Designing a nanobody against a transcriptional antiterminator

The starting design was a nanobody (VHH) modelled across the strands and a neighboring helix of a transcriptional antiterminator from Gammaproteobacteria. Every structure and binding effect described here was computed, not measured.

Target sequence: MYQPLDCDLHDLLEIACMYRYLLRVDLVDGGGFEARALTTHTSAEKEEFFVLEVEDGPCSVRMDRLLAITPLEPGARFGRTELAGKVCAI

Starting nanobody: EVQLVESGGGVVQPGGSLRLSCAASGFTISDYDLYWYRQAAGIERELIASIKPDGRTLYVDSVKGRFTISRDNSENTMYLQMNSLRAEDTGLYYCASLEIEDLEGGVRVTNYWGQGTLVTVSS

The predicted pose of the binder on its target:
């Protein structure tokens, strides 16, 4: 069962999209990759996805699979930020 | 069969205005996220504005207050109104659309790109 990401962290993903940050994306399963932030998307079933651009085109990650994001550009508005387990309080 | 064709670029003085158009075919623009990107020489292509199907817009700080993204669904066309143009706005401007399909257990995302229209801001 998907639980929404903490609202402040969701906003931070949207900032990353607005500035098109190149990110190191660390996944909860231990993998990771580099990608540029593109947009966020909430599906009809109310699951939240972070959409990014990789070399081969766009990809998506359900937000509960994100361990951390780290902007790789100087002057970014935030540093490495952990997202795992941080859900939106009701 | 999806096509995006930009137009409206040209040479303009600092402080001037231009309106860019992005005509779409092969899909209905109101159903997709739409984007304007620009690319200056020697720099990676950057997103500058977006509009979502529900009408929400986003702008990067460097264009906020000067540029306005919009769409005309009857013409299947997106626009970028650019006011108070500066030399740093010079570049090749691309429109793009993002199709996001909800699938069982995930989503599929597809980008479509135009070929670009050149904007030169010089005195």
């Amino acid at each position: 069962m998907y639980q929404p990401l903490d609202c402040d962290l969701h906003d931070l993903l949207e900032i990353a999209c607005m500035y098109r940050y190149l990110l190191r994306v660390d996944l909860v399963d231990g993998g990771g990759f580099e990608a540029r932030a593109l947009t966020t998307h909430t599906s009809a079933e109310k699951e939240e996805f972070f959409v990014l651009e990789v070399e081969d085109g766009p990809c998506s990650v359900r937000m509960d699979r994100l361990l951390a994001i780290t902007p790789l550009e100087p002057g970014a508005r935030f540093g490495r930020t952990e997202l795992a387990g941080k859900v939106c309080a009701i | 069969e999806v096509q995006l064709v930009e137009s409206g670029g040209g040479v303009v003085q600092p402080g001037g205005s231009l309106r860019l158009s992005c005509a779409a075919s092969g899909f209905t623009i109101s159903d997709y996220d739409l984007y304007w990107y620009r690319q200056a020489a020697g720099i990676e292509r950057e997103l500058i504005a977006s509009i979502k199907p529900d009408g929400r817009t986003l702008y990067v700080d460097s264009v906020k207050g000067r540029f306005t993204i919009s769409r005309d669904n009857s013409e299947n066309t997106m626009y970028l109104q650019m006011n108070s143009l500066r030399a740093e706005d010079t570049g090749l401007y691309y429109c793009a659309s993002l199709e996001i399909e909800d699938l069982e257990g995930g989503v599929r995302v597809t980008n479509y790109w135009g070929q670009g229209t050149l904007v030169t801001v010089s005195s």

Residues are numbered sequentially along each chain, not by an antibody scheme. The binder's CDR3 loop covered the strands, with Leu98, Ile100, Val107, Val109 and Asn111 resting on a patch formed by target Leu38, His41, Phe49, Val51 and Pro58. Binder Asp102 hydrogen-bonded to target His41, and Lys52 in CDR2 to target Thr39 and the Thr40 backbone. The framework met target Tyr19, Arg20 and Arg77. Each variant was made from the best design so far, called the baseline, and compared with it.

Ile100→Leu, in CDR3, was predicted to be harmful. Isoleucine had rested against target His41, whereas the leucine variant could not be placed reliably. Since the two side chains are isomers, branching may have mattered here.

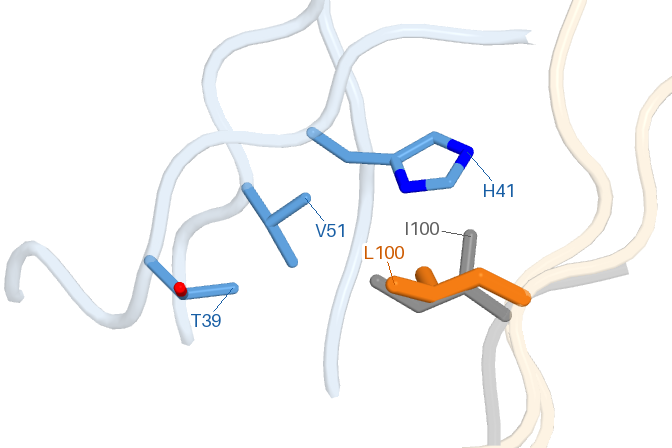
Ile100→Leu, with the old side chain in gray, the new one in orange, and target Thr39, His41 and Val51 in blue. Here and below, any dashes link polar atoms that lie close in one sampled model; the text goes by what most predictions agree on, which may be fewer bonds.

With Tyr35→Trp, in CDR1, computed binding went down. Tyrosine had only grazed target Leu38 and Thr39. The larger indole may have been hard to accommodate, but there was no dependable pose to confirm this.

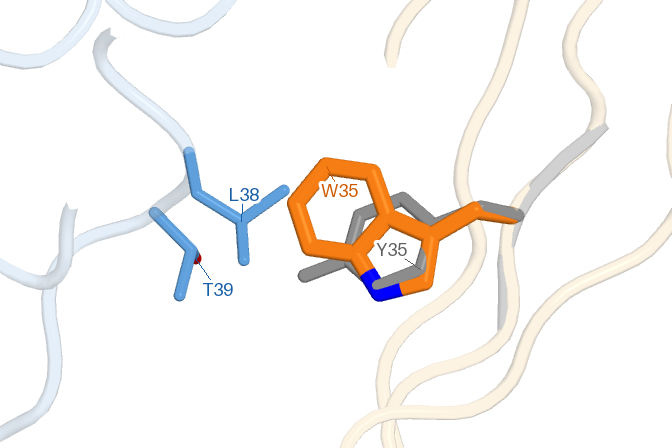
Tyr35→Trp beside target Leu38 and Thr39, with the variant laid onto the earlier pose.

Tyr35→Arg together with Leu58→Arg came out ahead in the prediction and became the baseline. Arg35 hydrogen-bonded to the backbone of target Leu38. In CDR2, where Leu58 had lacked a steady partner, Arg58 formed salt bridges with target Asp11 and Glu14 and lay against Glu14 and Met18. Arginine's charged tip and long stem plausibly suited this acidic, partly nonpolar helix.

The pose also shifted. Binder Leu47 moved from target Arg20 to Met18, binder Val60 met target Tyr19, and binder Asp102 left target Ser43 and Ala44. Neither mutation could be credited alone.

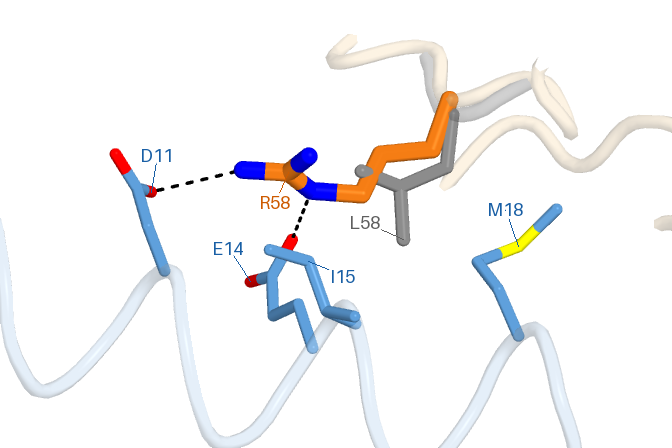
Leu58→Arg beside target Asp11, Glu14, Ile15 and Met18, with the old binder laid onto the new pose.

Asp33→Leu, in CDR1, was predicted to be harmless but brought no clear gain and was not kept. Binder positions 33 and 52 both lost hydrogen bonds to target Thr39, while Lys52 gained a salt bridge with target Glu14, which may have compensated.

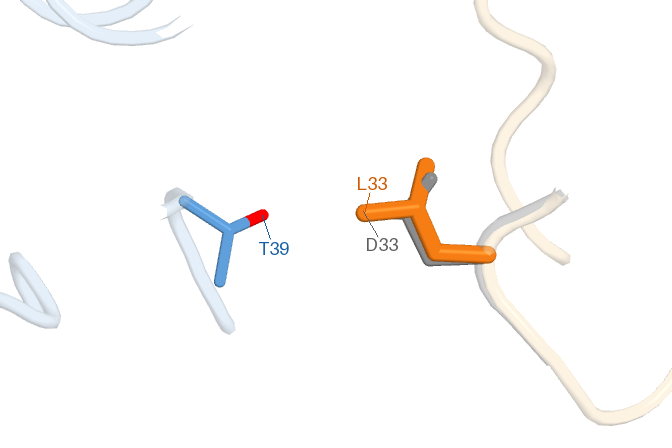
Asp33→Leu beside target Thr39.

Predicted affinity increased with Ser50→Arg, in CDR2, and the mutation was carried forward. Serine had scarcely reached target Met18, whereas arginine formed a salt bridge with target Glu14. Binder Arg35 also gained a hydrogen bond to target Thr39. A long, positive side chain probably spanned a gap to the acidic helix that serine could not.

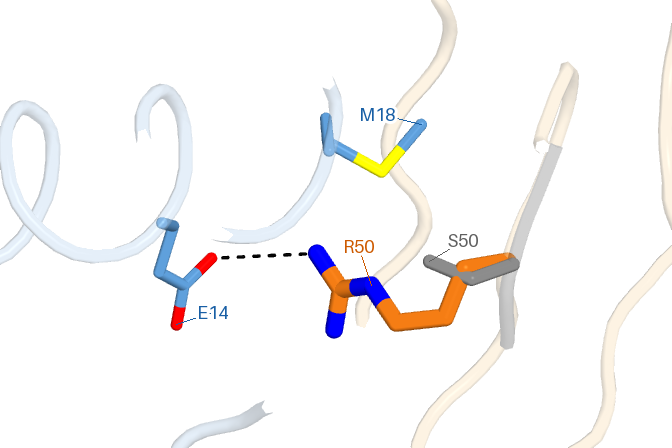
Ser50→Arg beside target Glu14 and Met18.

The predicted effect of Asp33→Asn with Arg58→Lys was negative. Lys58 preserved the salt bridge to target Asp11 and the packing on the helix, but Asn33 lost the hydrogen bond to target Thr39. Binder Lys52 switched from target Thr39 to Glu14, and binder Arg56 lost its own bridge to that glutamate. Either mutation could have been responsible.

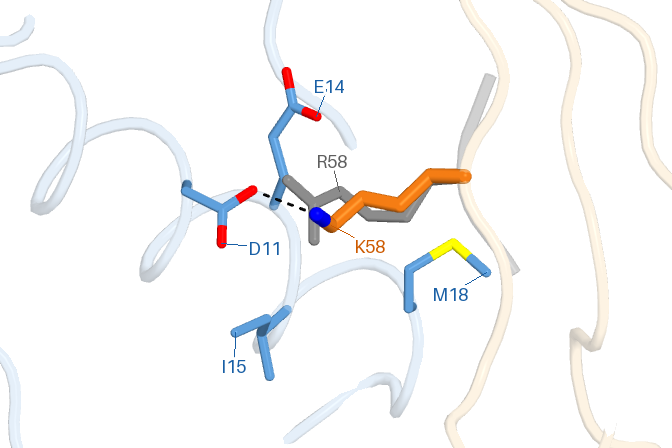
Arg58→Lys beside target Asp11, Glu14, Ile15 and Met18.

Asp102→Leu, in CDR3, was predicted to be helpful and joined the baseline. Leucine gave up aspartate's hydrogen bond to target His41 but still leaned on that ring and added contact with target Phe49. These two aromatic residues apparently favored a nonpolar neighbor, which costs less to shield from water than a carboxylate does.

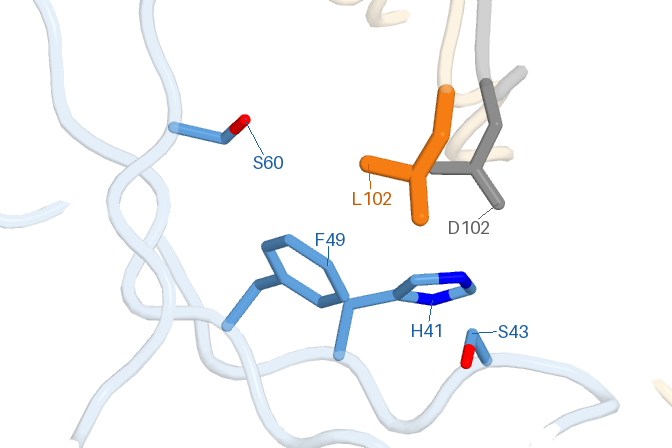
Asp102→Leu beside target His41, Ser43, Phe49 and Ser60.

Leu98→Ile with Ile100→Arg came out far behind in the prediction. Both original residues had touched target Thr39, and Ile100 had also covered target His41. The variant yielded no trustworthy pose, so altered branching and a poorly accommodated charge remained only possible causes.

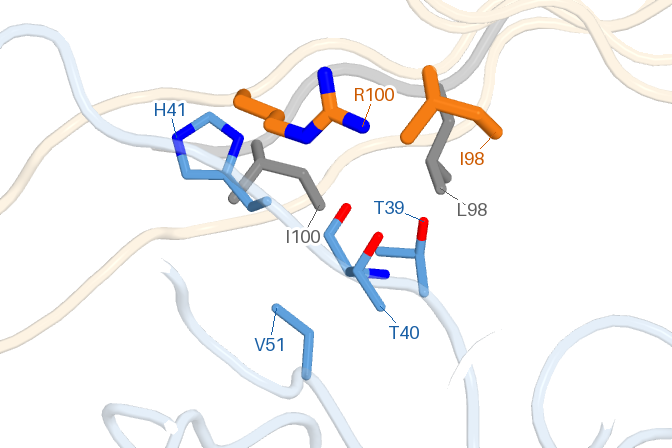
Leu98→Ile and Ile100→Arg beside target Thr39, Thr40, His41 and Val51, with the variant laid onto the earlier pose.

Arg58→Phe decreased predicted affinity. The ring still lay against target Glu14 and Met18 but could not replace the salt bridges to Asp11 and Glu14, and binder Lys52 again left target Thr39 for Glu14. This suggested that position 58 benefited from charge as well as packing.

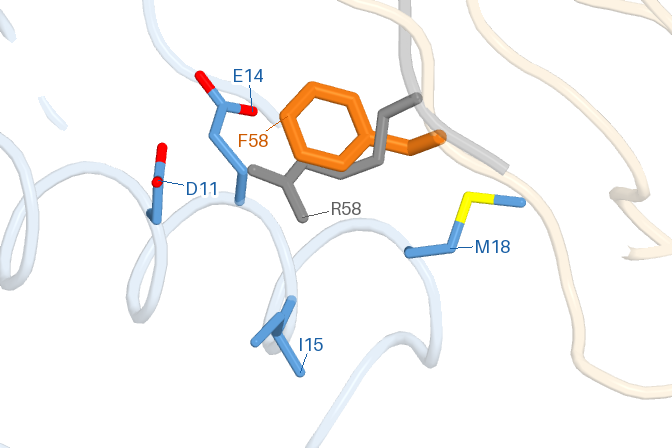
Arg58→Phe beside target Asp11, Glu14, Ile15 and Met18.

When Lys52→Arg was combined with Val107→Leu, computed binding went down sharply. Lys52 had hydrogen-bonded to target Thr39 and Thr40, and Val107 had sat against target Pro58, Cys59 and Ser60. Both replacements were larger and might have crowded these sites, although the variant's placement was too uncertain to tell.

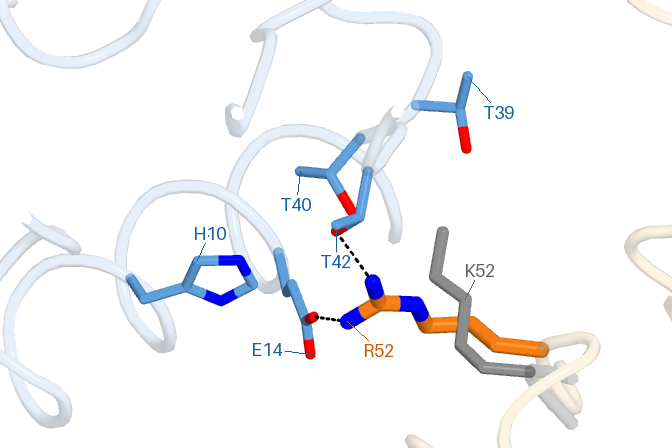
Lys52→Arg beside target His10, Glu14, Thr39, Thr40 and Thr42.

Arg58→Leu with Leu102→Asp restored two starting residues, and the predicted effect was strongly negative. Position 58 kept its packing but lost the salt bridges to target Asp11 and Glu14, while position 102 traded target Phe49 for the old hydrogen bond to His41. Binder Asp33, Arg35 and Lys52 also lost hydrogen bonds to the strand. The result fitted a preference for charge at 58 and nonpolar contact at 102.

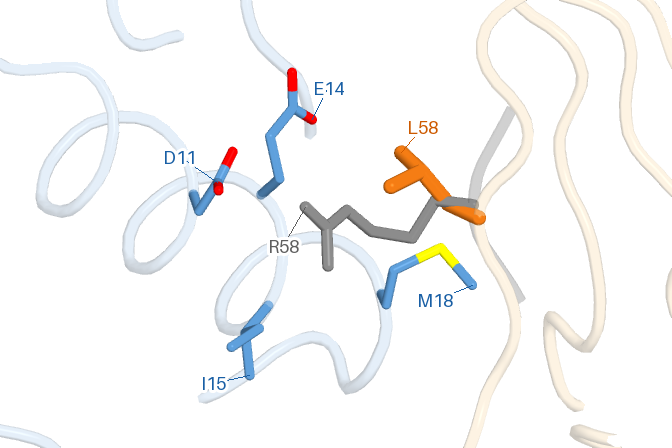
Arg58→Leu beside target Asp11, Glu14, Ile15 and Met18.

Leu102→Asp with Val107→Gly was predicted to be very harmful. Neither new residue held steady contact, leaving position 102 without target His41 and Phe49, and position 107 without target Pro58 through Ser60. Binder Ile100 and Val109 lost some packing too. Glycine may have loosened the loop, but its share was not isolated.

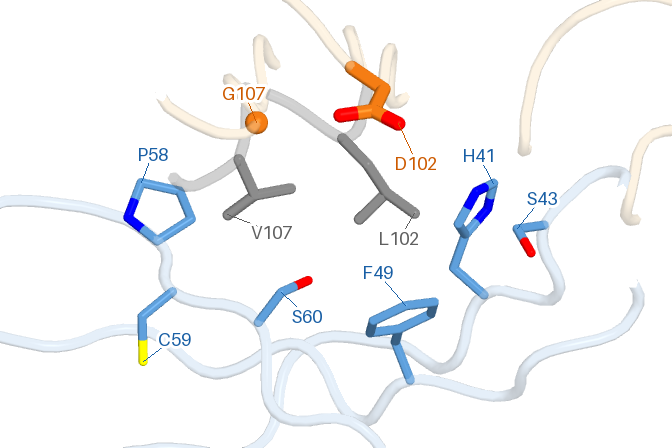
Leu102→Asp and Val107→Gly beside target His41, Ser43, Phe49, Pro58, Cys59 and Ser60.

Arg58→Pro came out behind in the prediction. Like phenylalanine and leucine, proline kept contact with target Glu14 and Met18 but formed no salt bridges. Lost charge was again a likely cause, perhaps compounded by binder Lys52 losing hydrogen bonds to the strand.

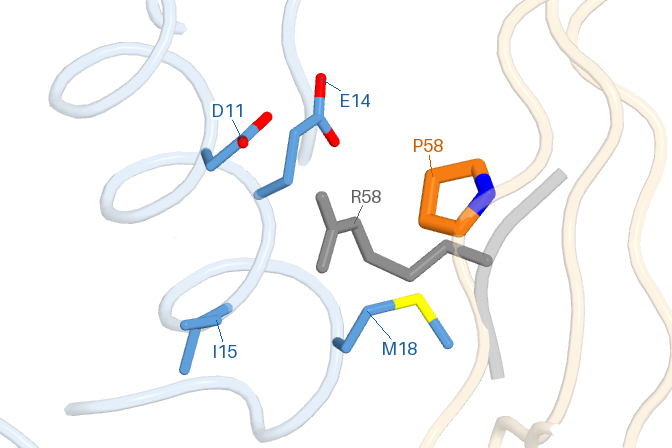
Arg58→Pro beside target Asp11, Glu14, Ile15 and Met18.

With Val109→Phe, in CDR3, predicted affinity decreased greatly. Phenylalanine touched target Leu38 and Pro58 just as valine had, so its own contacts did not explain the drop. However, binder Arg35 lost its hydrogen bond to the target Leu38 backbone and binder Val107 came off target Ser60, suggesting that the ring displaced its neighbors.

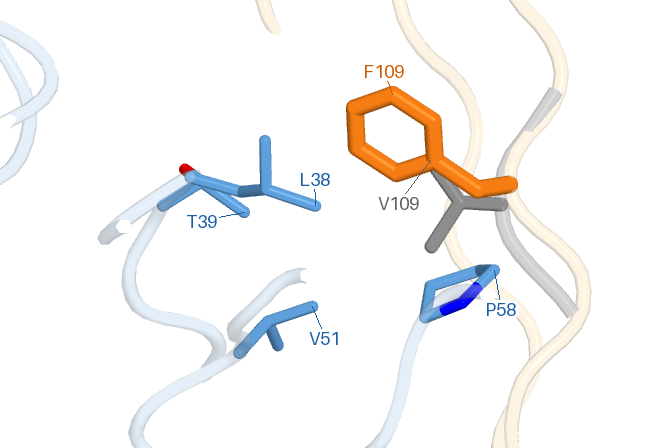
Val109→Phe beside target Leu38, Thr39, Val51 and Pro58.

Arg56→Lys, in CDR2, left computed binding about the same, and the baseline kept arginine. The salt bridge to target Glu14 disappeared without replacement. It may have been dispensable because binder Arg50 and Arg58 already engaged that glutamate.

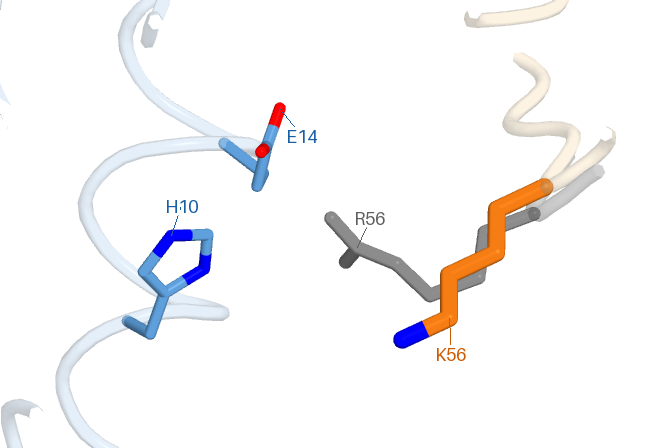
Arg56→Lys beside target His10 and Glu14.

Arg50→Ile had a negative predicted effect. Isoleucine made nonpolar contact with target Met18 in place of the salt bridge to Glu14. With serine also ranking below arginine, reaching the acid seemed to be what mattered at this position.

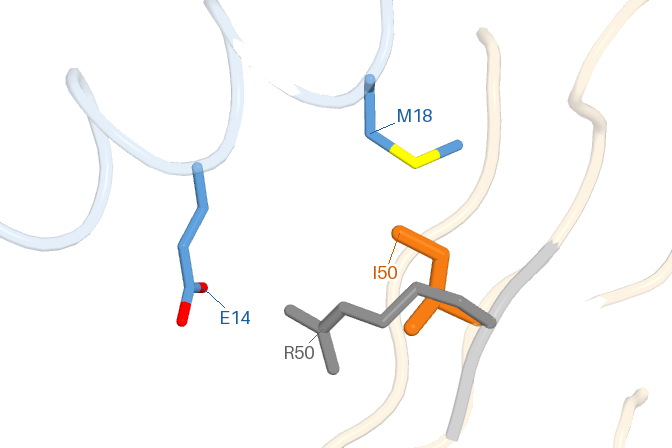
Arg50→Ile beside target Glu14 and Met18.

With Asn111→Trp, in CDR3, computed binding went up, and the mutation was kept. Asparagine had no lasting contact in the baseline, whereas tryptophan settled against target Leu38. Its broad ring probably extended the nonpolar cover that binder Val109 already gave that residue.

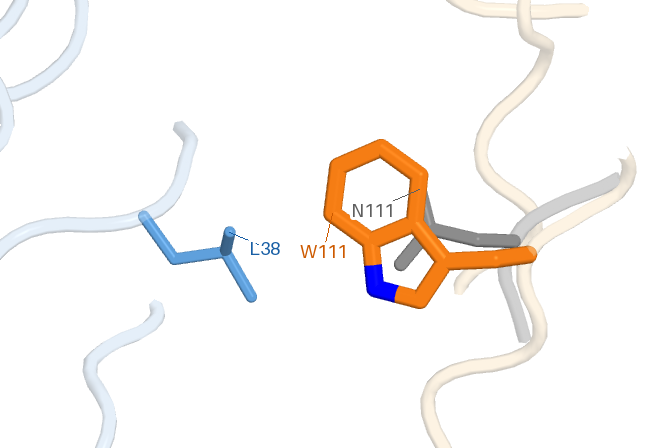
Asn111→Trp beside target Leu38.

The best design overall carried Tyr35→Arg, Ser50→Arg, Leu58→Arg, Asp102→Leu and Asn111→Trp. It came out far ahead of the start in the prediction, with a confidently modelled interface.

Final nanobody: EVQLVESGGGVVQPGGSLRLSCAASGFTISDYDLRWYRQAAGIERELIARIKPDGRTRYVDSVKGRFTISRDNSENTMYLQMNSLRAEDTGLYYCASLEIELLEGGVRVTWYWGQGTLVTVSS

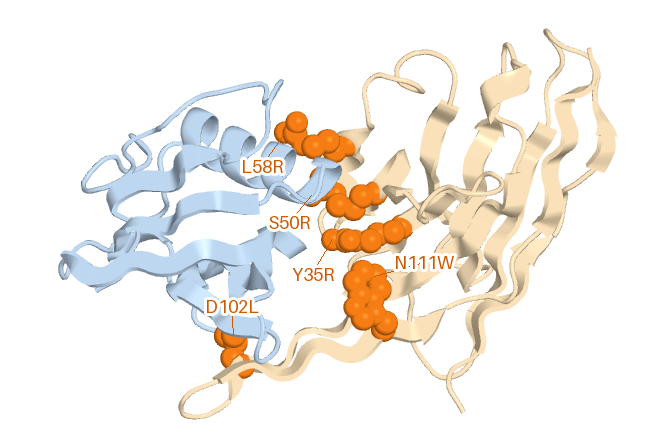
The final complex, with the target in pale blue, the binder in pale orange, and side chains that differ from the start as orange spheres.

The predictions favored a binder that offered positive charge to the target's helix and fitted nonpolar side chains to its strands. Facing target Asp11, Glu14 and Met18, arginine was preferred at binder positions 50 and 58, while 56 tolerated lysine. Binder Arg35 and Lys52 supplied hydrogen bonds along target Leu38 to Thr40, although neither was tested alone. Over the strands, the favored CDR3 had leucine at 102 and tryptophan at 111, and retained Leu98, Ile100, Val107 and Val109.

The predictions argued against uncharged residues at binder positions 50 and 58, aspartate at 102, tryptophan at 35, phenylalanine at 109, and even leucine at 100. Changes at 98, 52 and 107 were disfavored only in pairs, which left their individual tolerances uncertain.